# A minibinder against ribosomal silencing factor RsfS

A tryptophan on one strand of bacterial RsfS is the landmark of this site. Around it lie nonpolar and acidic strand residues, helices rich in aromatic side chains and, farther off, loops bearing aspartates.

Target sequence: MKILIEKSLDADKAENIICVDLPEGSALADYMFIATGTSSRHVSALARKLKESLQLKNVKGISIEGLSQCDWVVMDAGDVIVHLFRPEVREFYNIEKMWCAEQAILDDVGDQIQA

Starting binder, 94 residues: SAYVRRVMRRLYMEILRLARRSKRERIPHEISLELAEQIFDSKMRENAGNPEALKGMRELKIIVKEWMELVKEMEEKEEAAEEEGGGEEEEENN

Co-folded model of the target and the binder:
């Protein structure tokens, strides 16, 4: 599923694609994608095409919110959550900081890995 | 479990809807935090007999509160930029 989502977003020219792996046993999901569309129409197309690709792979129960304005679309695809943003909206909410606790942990452990 | 993940995803989506609403309606930060707290409290009461759900909800609550502080900082930056005479005409058209 992760590779399928990456390929779909990349093929449709989404920008700054990030995949955040949530900790094993997370109560929320296995991983989360965050990507940018350059316009509301682009965000809408990304969401639509990704949903189609997932449905072809028999992913069921996909729900999408935010399609009315398409400045921030959230797709619940079961064990994965996908965020699609316009650039300025992504900067404002900064969802990646919300979920990048592992990066903060690595920063704290810094040069200790040099051993 | 599948049940816990579904409950957690619903809770996450409620929090995101609150964040969108707070921006749109200019809800004060302290009020938004109280509303988020109410959402978490309600979900935790509904799942009081489920330790896995409660653990997940407590963890998410910490993350969400931290995130809402970052959003407040971004709101303050936008307000400061507007006071400096935000420059370009917002398109006057509708």
């Amino acid at each position: 599923m992760k590779i399928l989502i990456e390929k779909s977003l990349d093929a449709d020219k989404a920008e700054n694609i990030i995949c955040v792996d949530l900790p094993e046993g997370s109560a929320l999901a296995d991983y989360m994608f965050i990507a940018t569309g350059t316009s509301s129409r682009h965000v809408s197309a990304l969401a639509r095409k990704l949903k189609e690709s997932l449905q072809l792979k028999n992913v069921k129960g996909i729900s999408i919110e935010g399609l009315s304005q398409c400045d921030w679309v959230v797709m619940d695809a079961g064990d994965v959550i996908v965020h699609l943003f316009r650039p300025e909206v992504r900067e404002f909410y900064n969802i990646e900081k919300m979920w990048c606790a592992e990066q903060a942990i690595l920063d704290d452990v810094g040069d200790q890995i040099q051993a | 479990s599948a049940y816990v993940r579904r409950v957690m995803r619903r809770l996450y989506m409620e929090i995101l809807r609150l964040a969108r609403r707070s921006k749109r309606e200019r809800i004060p930060h302290e009020i938004s935090l109280e509303l988020a707290e109410q959402i978490f409290d309600s979900k935790m009461r509904e799942n009081a007999g489920n330790p896995e759900a409660l653990k997940g909800m407590r963890e998410l609550k910490i993350i969400v509160k931290e995130w809402m502080e970052l959003v407040k900082e971004m709101e303050e930056k936008e307000e400061a930029a507007e006071e400096e005479g935000g420059g370009e005409e917002e398109e006057e058209n509708n």

Every structure here, and every gain, loss or neutral effect, is a computational estimate rather than a measurement. The binder meets RsfS through helices 1 and 3. Edits always refer to binder residues, and each mutant is built on the best design so far.

## Helix 1 against the loops and strands

The first mutant combines Arg5Tyr, Lys23Tyr and Val64Ala. On helix 1, Arg5 forms salt bridges with target Asp30 and Asp79 and hydrogen bonds with the backbone of target Ser26 and Ala29, while Lys23 rests on target Phe92. On helix 3, Val64 grazes target Met98. Predicted affinity is compromised.

Tyr5 lies along the loop and hydrogen-bonds to target Asp30, and the other positions keep their partners. Losing the salt bridges is a likely cause, though the edits are not separated.

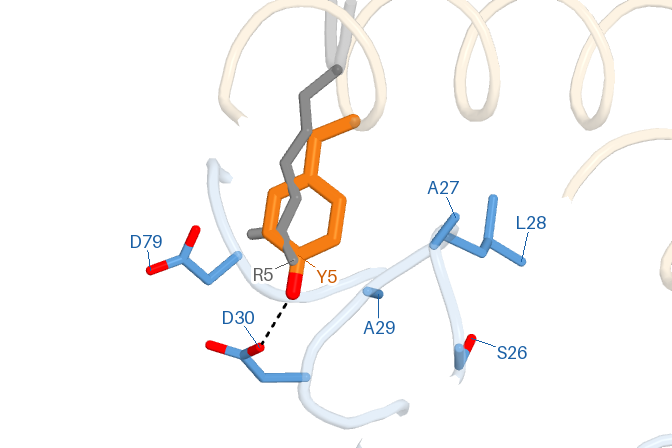
Arg5Tyr beside target Ser26 to Asp30 and Asp79, with the old side chain gray, the new one orange and target residues blue. In every panel, a dashed line is a polar contact in that particular model; the text counts only contacts that most of the models share.

Arg5His comes with Leu16Ala and Glu78Trp. Besides the loop-binding arginine, these replace a helix 1 leucine lying on target Trp72 and Val74 and a helix 3 glutamate against target Phe92. In this mutant, modelled binding is far weaker than in the best design so far.

His5 touches only target Ala27. Ala16 loses target Val74, and binder Arg20 loses its hydrogen bond to the backbone of target Trp72. The new tryptophan still meets target Phe92, so the damage probably comes from loosening helix 1.

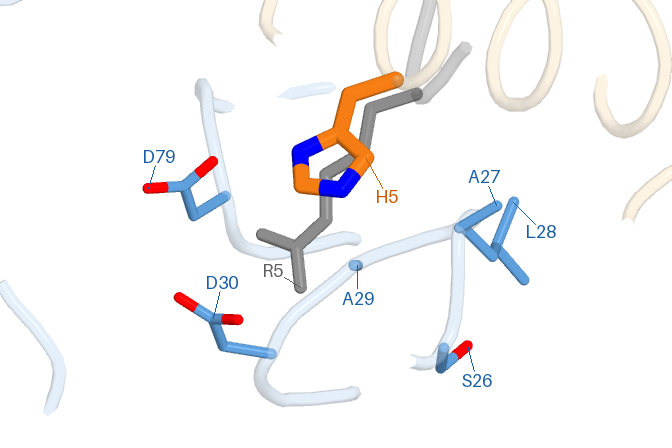
Arg5His with target Ser26 to Asp30 and Asp79.

Next are Arg9Lys, Tyr12Met and Glu75Met. On helix 1, Arg9 pairs with target Asp76 and bonds to the backbone of target Gly78. Tyr12 nestles among target Leu28, Met32, Ile81 and Met98 and hydrogen-bonds to target His83 and Trp99. Glu75, on helix 3, touches target Phe92. Against the best design so far, predicted binding is far weaker.

Lys9 and Met75 preserve the main contacts, but Met12 reaches only target Leu28 and Ile81. With neither a ring to fill the pocket nor a hydroxyl for hydrogen bonds, it is the chief suspect.

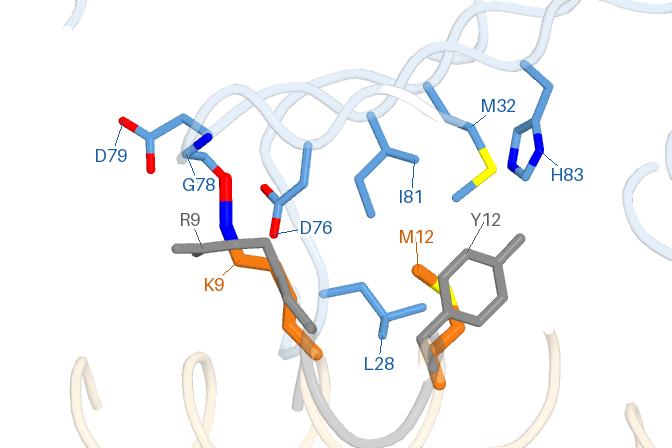
Tyr12Met and Arg9Lys among target Leu28, Met32, Asp76, Gly78, Ile81 and His83.

## The rim by the target helices

Glu66Lys reverses the charge of a helix 3 residue with no lasting target contact. This mutant is predicted to bind about as tightly as the best design so far. Lys66 reaches target Ile105, but such a peripheral touch seems to add little.

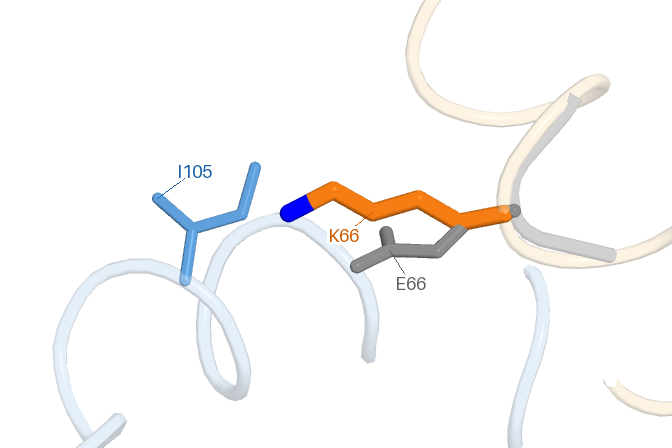
Glu66Lys next to target Ile105.

Glu69Arg changes another helix 3 glutamate that has no regular partner on RsfS. Here, computed binding stays where it was. The arginine finds no partner either, which probably explains why the charge makes no difference.

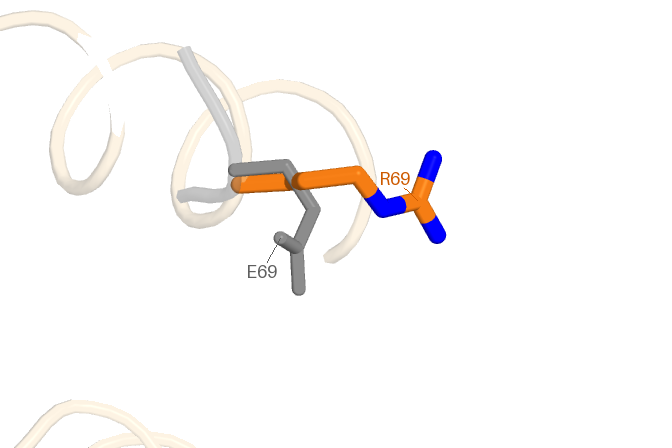
Glu69Arg, with no target residue near enough to draw.

Lys23Arg alters the helix 1 lysine that leans on target Phe92. The modelled interaction is undisturbed. Arginine keeps the charge and the contact, so the two long side chains appear interchangeable here.

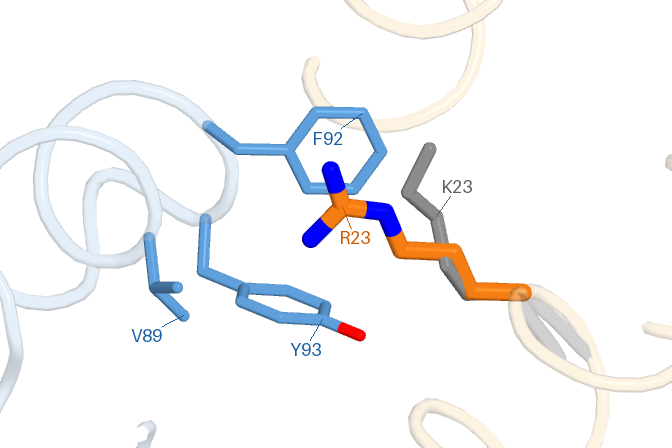
Lys23Arg near target Val89, Phe92 and Tyr93.

## Around the aspartates

Arg5Gln, Leu16Phe and Leu70Asp arrive together. Arg5 holds the target's loop aspartates, Leu16 covers target Trp72 and Val74, and Leu70 on helix 3 lies against target Lys97. Expected affinity is compromised.

Gln5 keeps the backbone bond to target Ser26 but cannot form salt bridges. Phe16 adds contact with target Glu65 and Gly66, binder Arg20 loses its backbone hydrogen bond, and Asp70 hardly reaches target Lys97. The missing charge at position 5 again fits the result, although any of the edits could contribute.

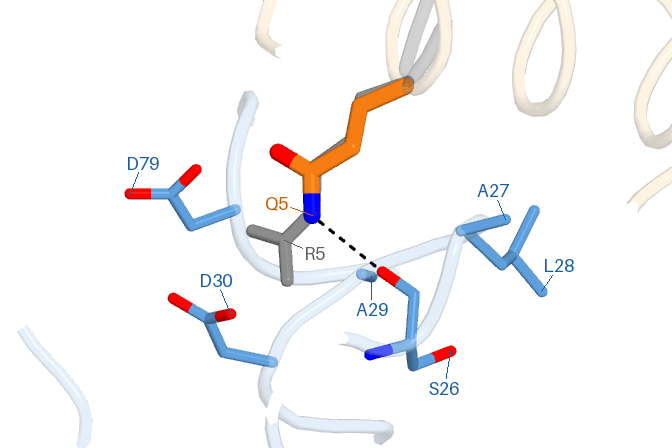
Arg5Gln beside target Ser26 to Asp30 and Asp79.

Arg9Glu, on its own, reverses the charge that pairs with target Asp76. In this mutant, predicted binding is about as strong as in the best design so far.

Glu9 still touches target Asp76 and Gly78, now with like charges close together. Binder Arg5 trades its backbone bond to target Ala29 for bonds to target Ala27 and Leu28. That shift may compensate, or the salt bridge at position 9 may simply be worth little.

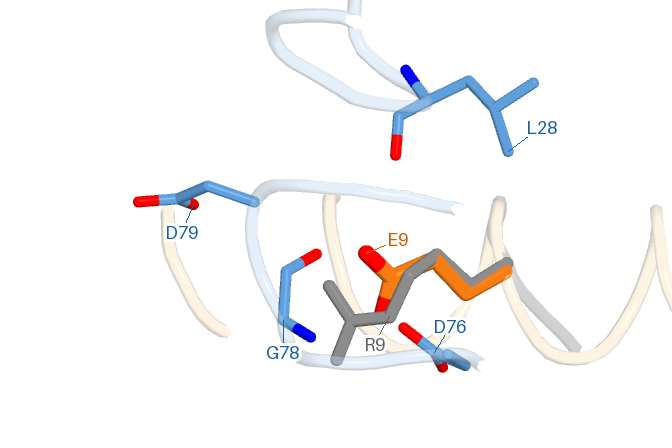
Arg9Glu with target Leu28, Asp76, Gly78 and Asp79.

Arg9Lys returns with Leu70Ile and Glu75Asp, at positions that contact target Asp76, Lys97 and Phe92 respectively. The mutant and the best design so far are computed to be roughly equivalent.

Lys9 retains the salt bridge, Asp75 stays on target Phe92, and Ile70 only brushes target Asn94. Since lysine is tolerated here, the earlier large loss with Arg9Lys points more firmly to Tyr12Met.

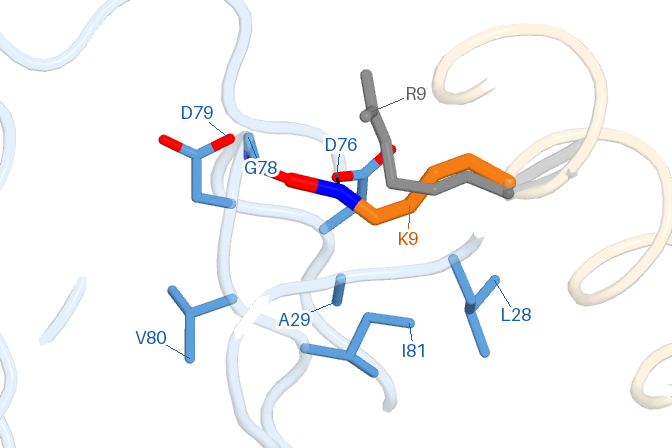
Arg9Lys among target Leu28, Asp76, Gly78 and Ile81.

Arg9Ser puts a short, neutral side chain in place of the arginine that reaches target Asp76 and Gly78. This mutant is predicted to bind more tightly, and it becomes the best design so far.

Ser9 simply hydrogen-bonds to target Asp76, and binder Arg5 gives up its backbone bond to target Ala29. Arginine, lysine and glutamate are all long and flexible, so serine may engage the aspartate with less crowding and less motion to freeze out.

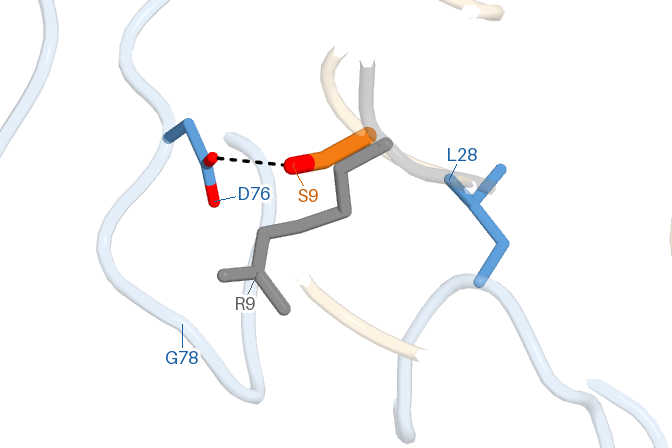
Arg9Ser with target Leu28, Asp76 and Gly78.

## The two ends of helix 1

With Ser9 carried forward, Arg20Lys changes the residue that lies against target Trp72 and hydrogen-bonds to its backbone. Modelled binding stays where it was. Lysine makes the same contacts, suggesting that either long, positive hydrogen-bond donor serves.

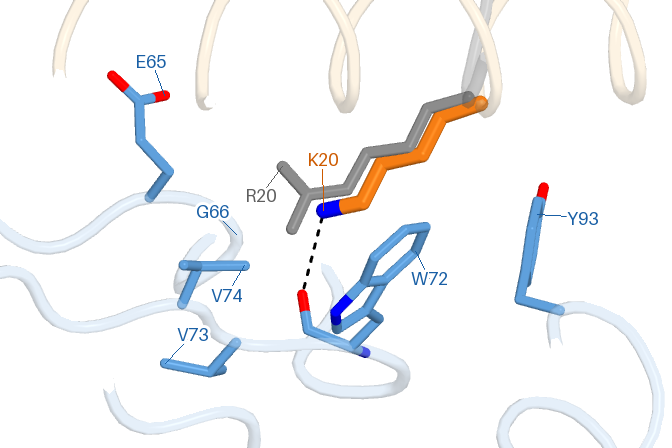
Arg20Lys by target Glu65, Trp72, Val74 and Tyr93.

Arg5Tyr now appears alone, replacing the arginine that bridges target Asp30 and Asp79 and bonds to the backbone of target Ser26. The predicted interaction is severely undermined.

The mutant cannot be placed reliably on RsfS, so its contacts are unknown. The result does isolate position 5, and suggests that a neutral ring cannot stand in for arginine between acidic loops.

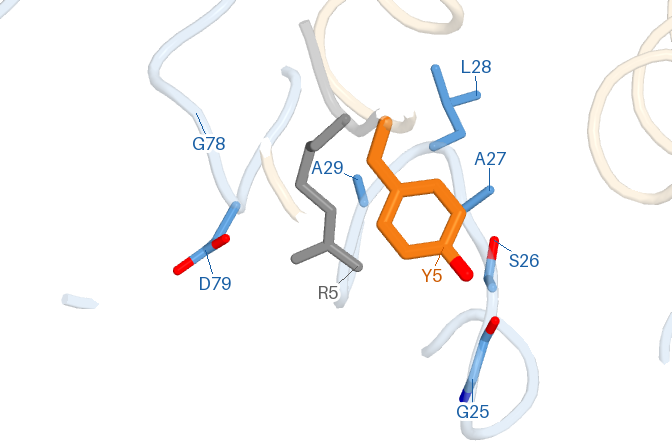
Arg5Tyr, laid onto the earlier design's pose, near target Gly25 to Ala29, Gly78 and Asp79.

## The nonpolar patches and their borders

Lys43Arg, Ile63Lys and Glu75Asn form the next mutant. Lys43 on helix 2 has no consistent target contact, while on helix 3 Ile63 rests on target Met98 and Trp99 and Glu75 on target Phe92. Predicted affinity is improved, and all three edits pass into the best design so far.

Arg43 remains off the interface, Lys63 and Asn75 keep the same partners, and binder Arg5 gains a backbone bond to target Ala27. Lysine's carbon chain may preserve the packing while its charge faces water, but the contacts do not clearly explain the gain.

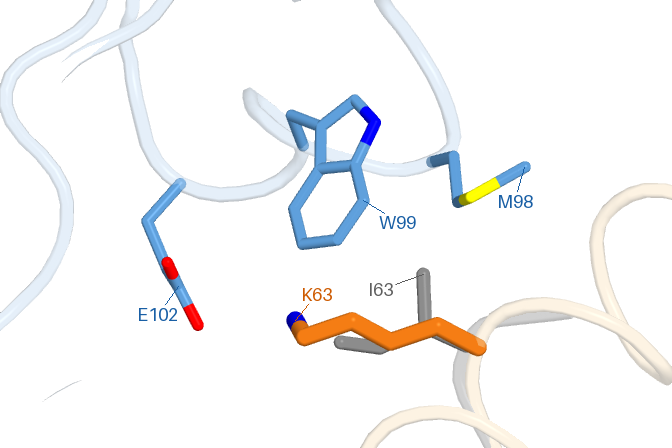
Ile63Lys beside target Met98, Trp99 and Glu102.

Met8Phe enlarges the helix 1 residue sitting on target Ala27 and Leu28. In this mutant, computed binding is weaker than in the best design so far. Phe8 touches the same residues, so the contacts offer no explanation. Flexible methionine may follow the loop's shape better than a rigid ring.

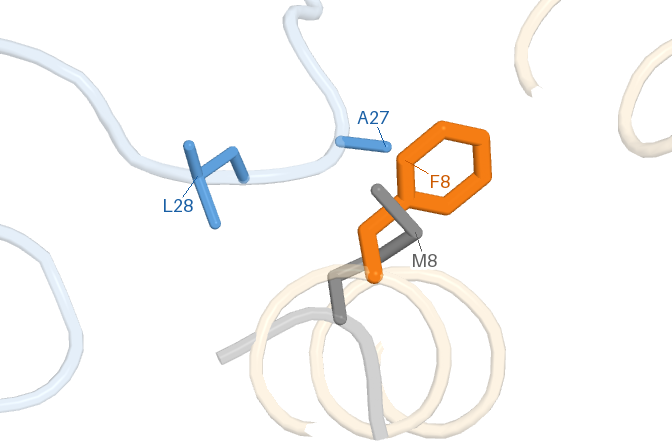
Met8Phe against target Ala27 and Leu28.

Asn75Glu restores the original glutamate where asparagine touches target Phe92. Against the best design so far, predicted binding is about equivalent, and Asn75 stays. The contact persists, which suggests that the earlier gain owes more to Ile63Lys, Lys43Arg or both.

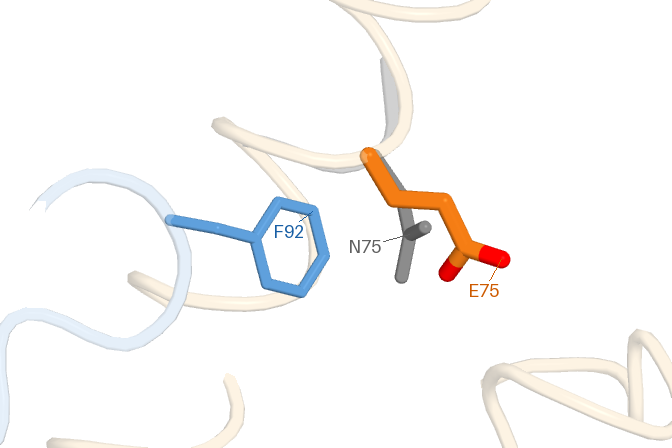
Asn75Glu next to target Phe92.

Met8Lys, Leu60Met and Val64Ile span both contact helices. Met8 covers target Ala27 and Leu28, Leu60 meets target Trp99, and Val64 now sits against target Met98. This mutant is expected to bind far less tightly than the best design so far.

Lys8 leaves target Leu28 and bonds to the backbone of target Gly25 and Ser26, while binder Arg5 loses its own bond to that serine. Met60 has no stable contact, and binder Lys63 loses target Met98, although Ile64 keeps it. Thinner nonpolar packing at both patches is a plausible cause.

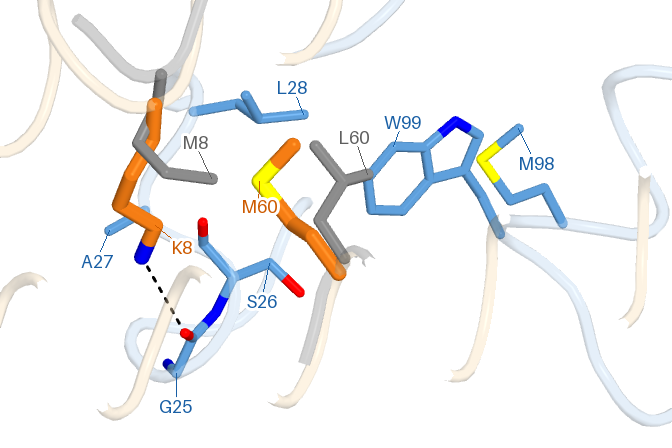
Met8Lys and Leu60Met with target Gly25 to Leu28, Met98 and Trp99.

Val71Phe puts a ring on helix 3 where valine contacts target Phe92. Here, modelled binding gets worse. Phe71 reaches target Tyr93 as well, but its bulk may keep the helix from settling, so extra contact need not mean a better fit.

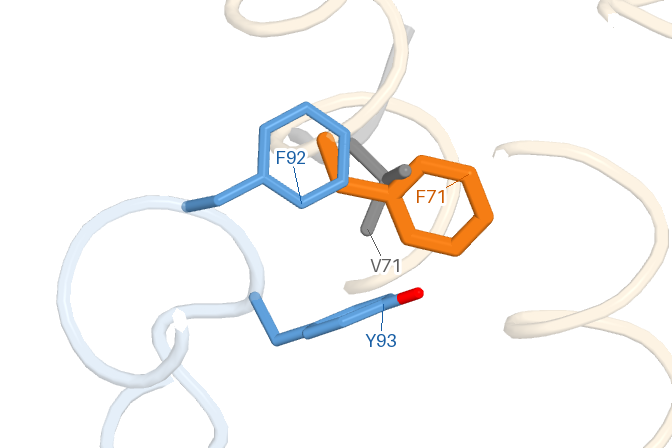
Val71Phe against target Phe92 and Tyr93.

Met13His, Leu16Phe and Met74Gly are made together. On helix 1, Met13 lies across target Glu65, Val74 and Asp76, and Leu16 on target Trp72 and Val74. Binder Met74, on helix 3, touches target Phe92. The predicted interaction is greatly undermined.

His13 loses target Val74, Gly74 scarcely meets target Phe92, and Phe16 again spreads to target Glu65 and Gly66. Binder Tyr12 also loses target Met32 and Met98. The new rings may shift helix 1, and glycine may destabilize helix 3, but their shares cannot be separated.

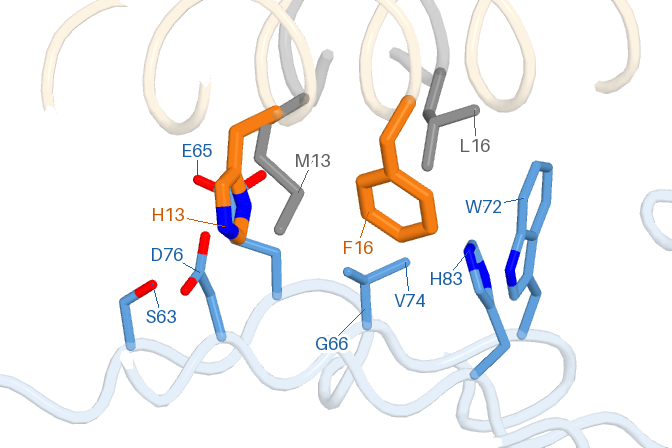
Leu16Phe and Met13His over target Glu65, Gly66, Trp72, Val74 and Asp76.

## The whole interface

The best design overall carries Arg9Ser, Lys43Arg, Ile63Lys and Glu75Asn. It is predicted to bind far better than the starting binder, with a confidently modelled interface.

Final sequence: SAYVRRVMSRLYMEILRLARRSKRERIPHEISLELAEQIFDSRMRENAGNPEALKGMRELKIKVKEWMELVKEMNEKEEAAEEEGGGEEEEENN

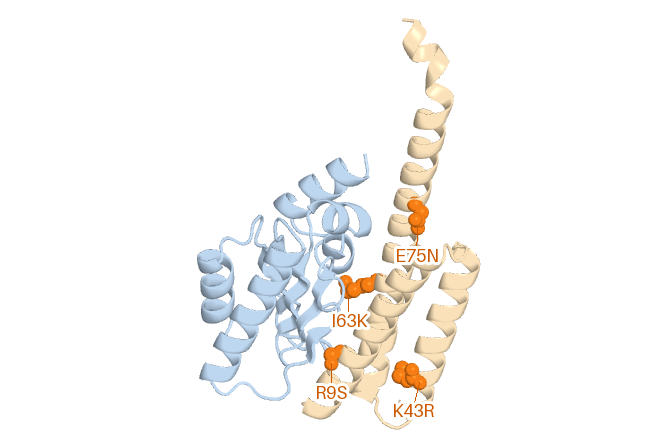
The final complex, with RsfS pale blue, the binder pale orange and the side chains changed from the start as orange spheres.

On binder helix 1, the predictions favor arginine at position 5, facing target Asp30 and Asp79, and a small polar serine at 9, facing target Asp76. Methionine at 8 is preferred to phenylalanine. Combined edits also support tyrosine at 12, in the pocket by target His83 and Trp99, and methionine at 13 and leucine at 16 over the strands. Positions 20 and 23 accept lysine or arginine.

On helix 3, the favored design keeps Leu60, Lys63 and Val64 against the patch formed by target Met98 and Trp99, and compact Val71 beside target Phe92. Binder Trp67 lies among target Trp72, Tyr93, Ile95 and Met98 and looks central, though no mutant tests it. Positions 66, 69 and 75 tolerate changes of charge.

The predictions argue against replacing binder Arg5 or placing bulky rings at 8 or 71 and, less directly, against removing the Tyr12 ring or trimming the nonpolar side chains that cover the target.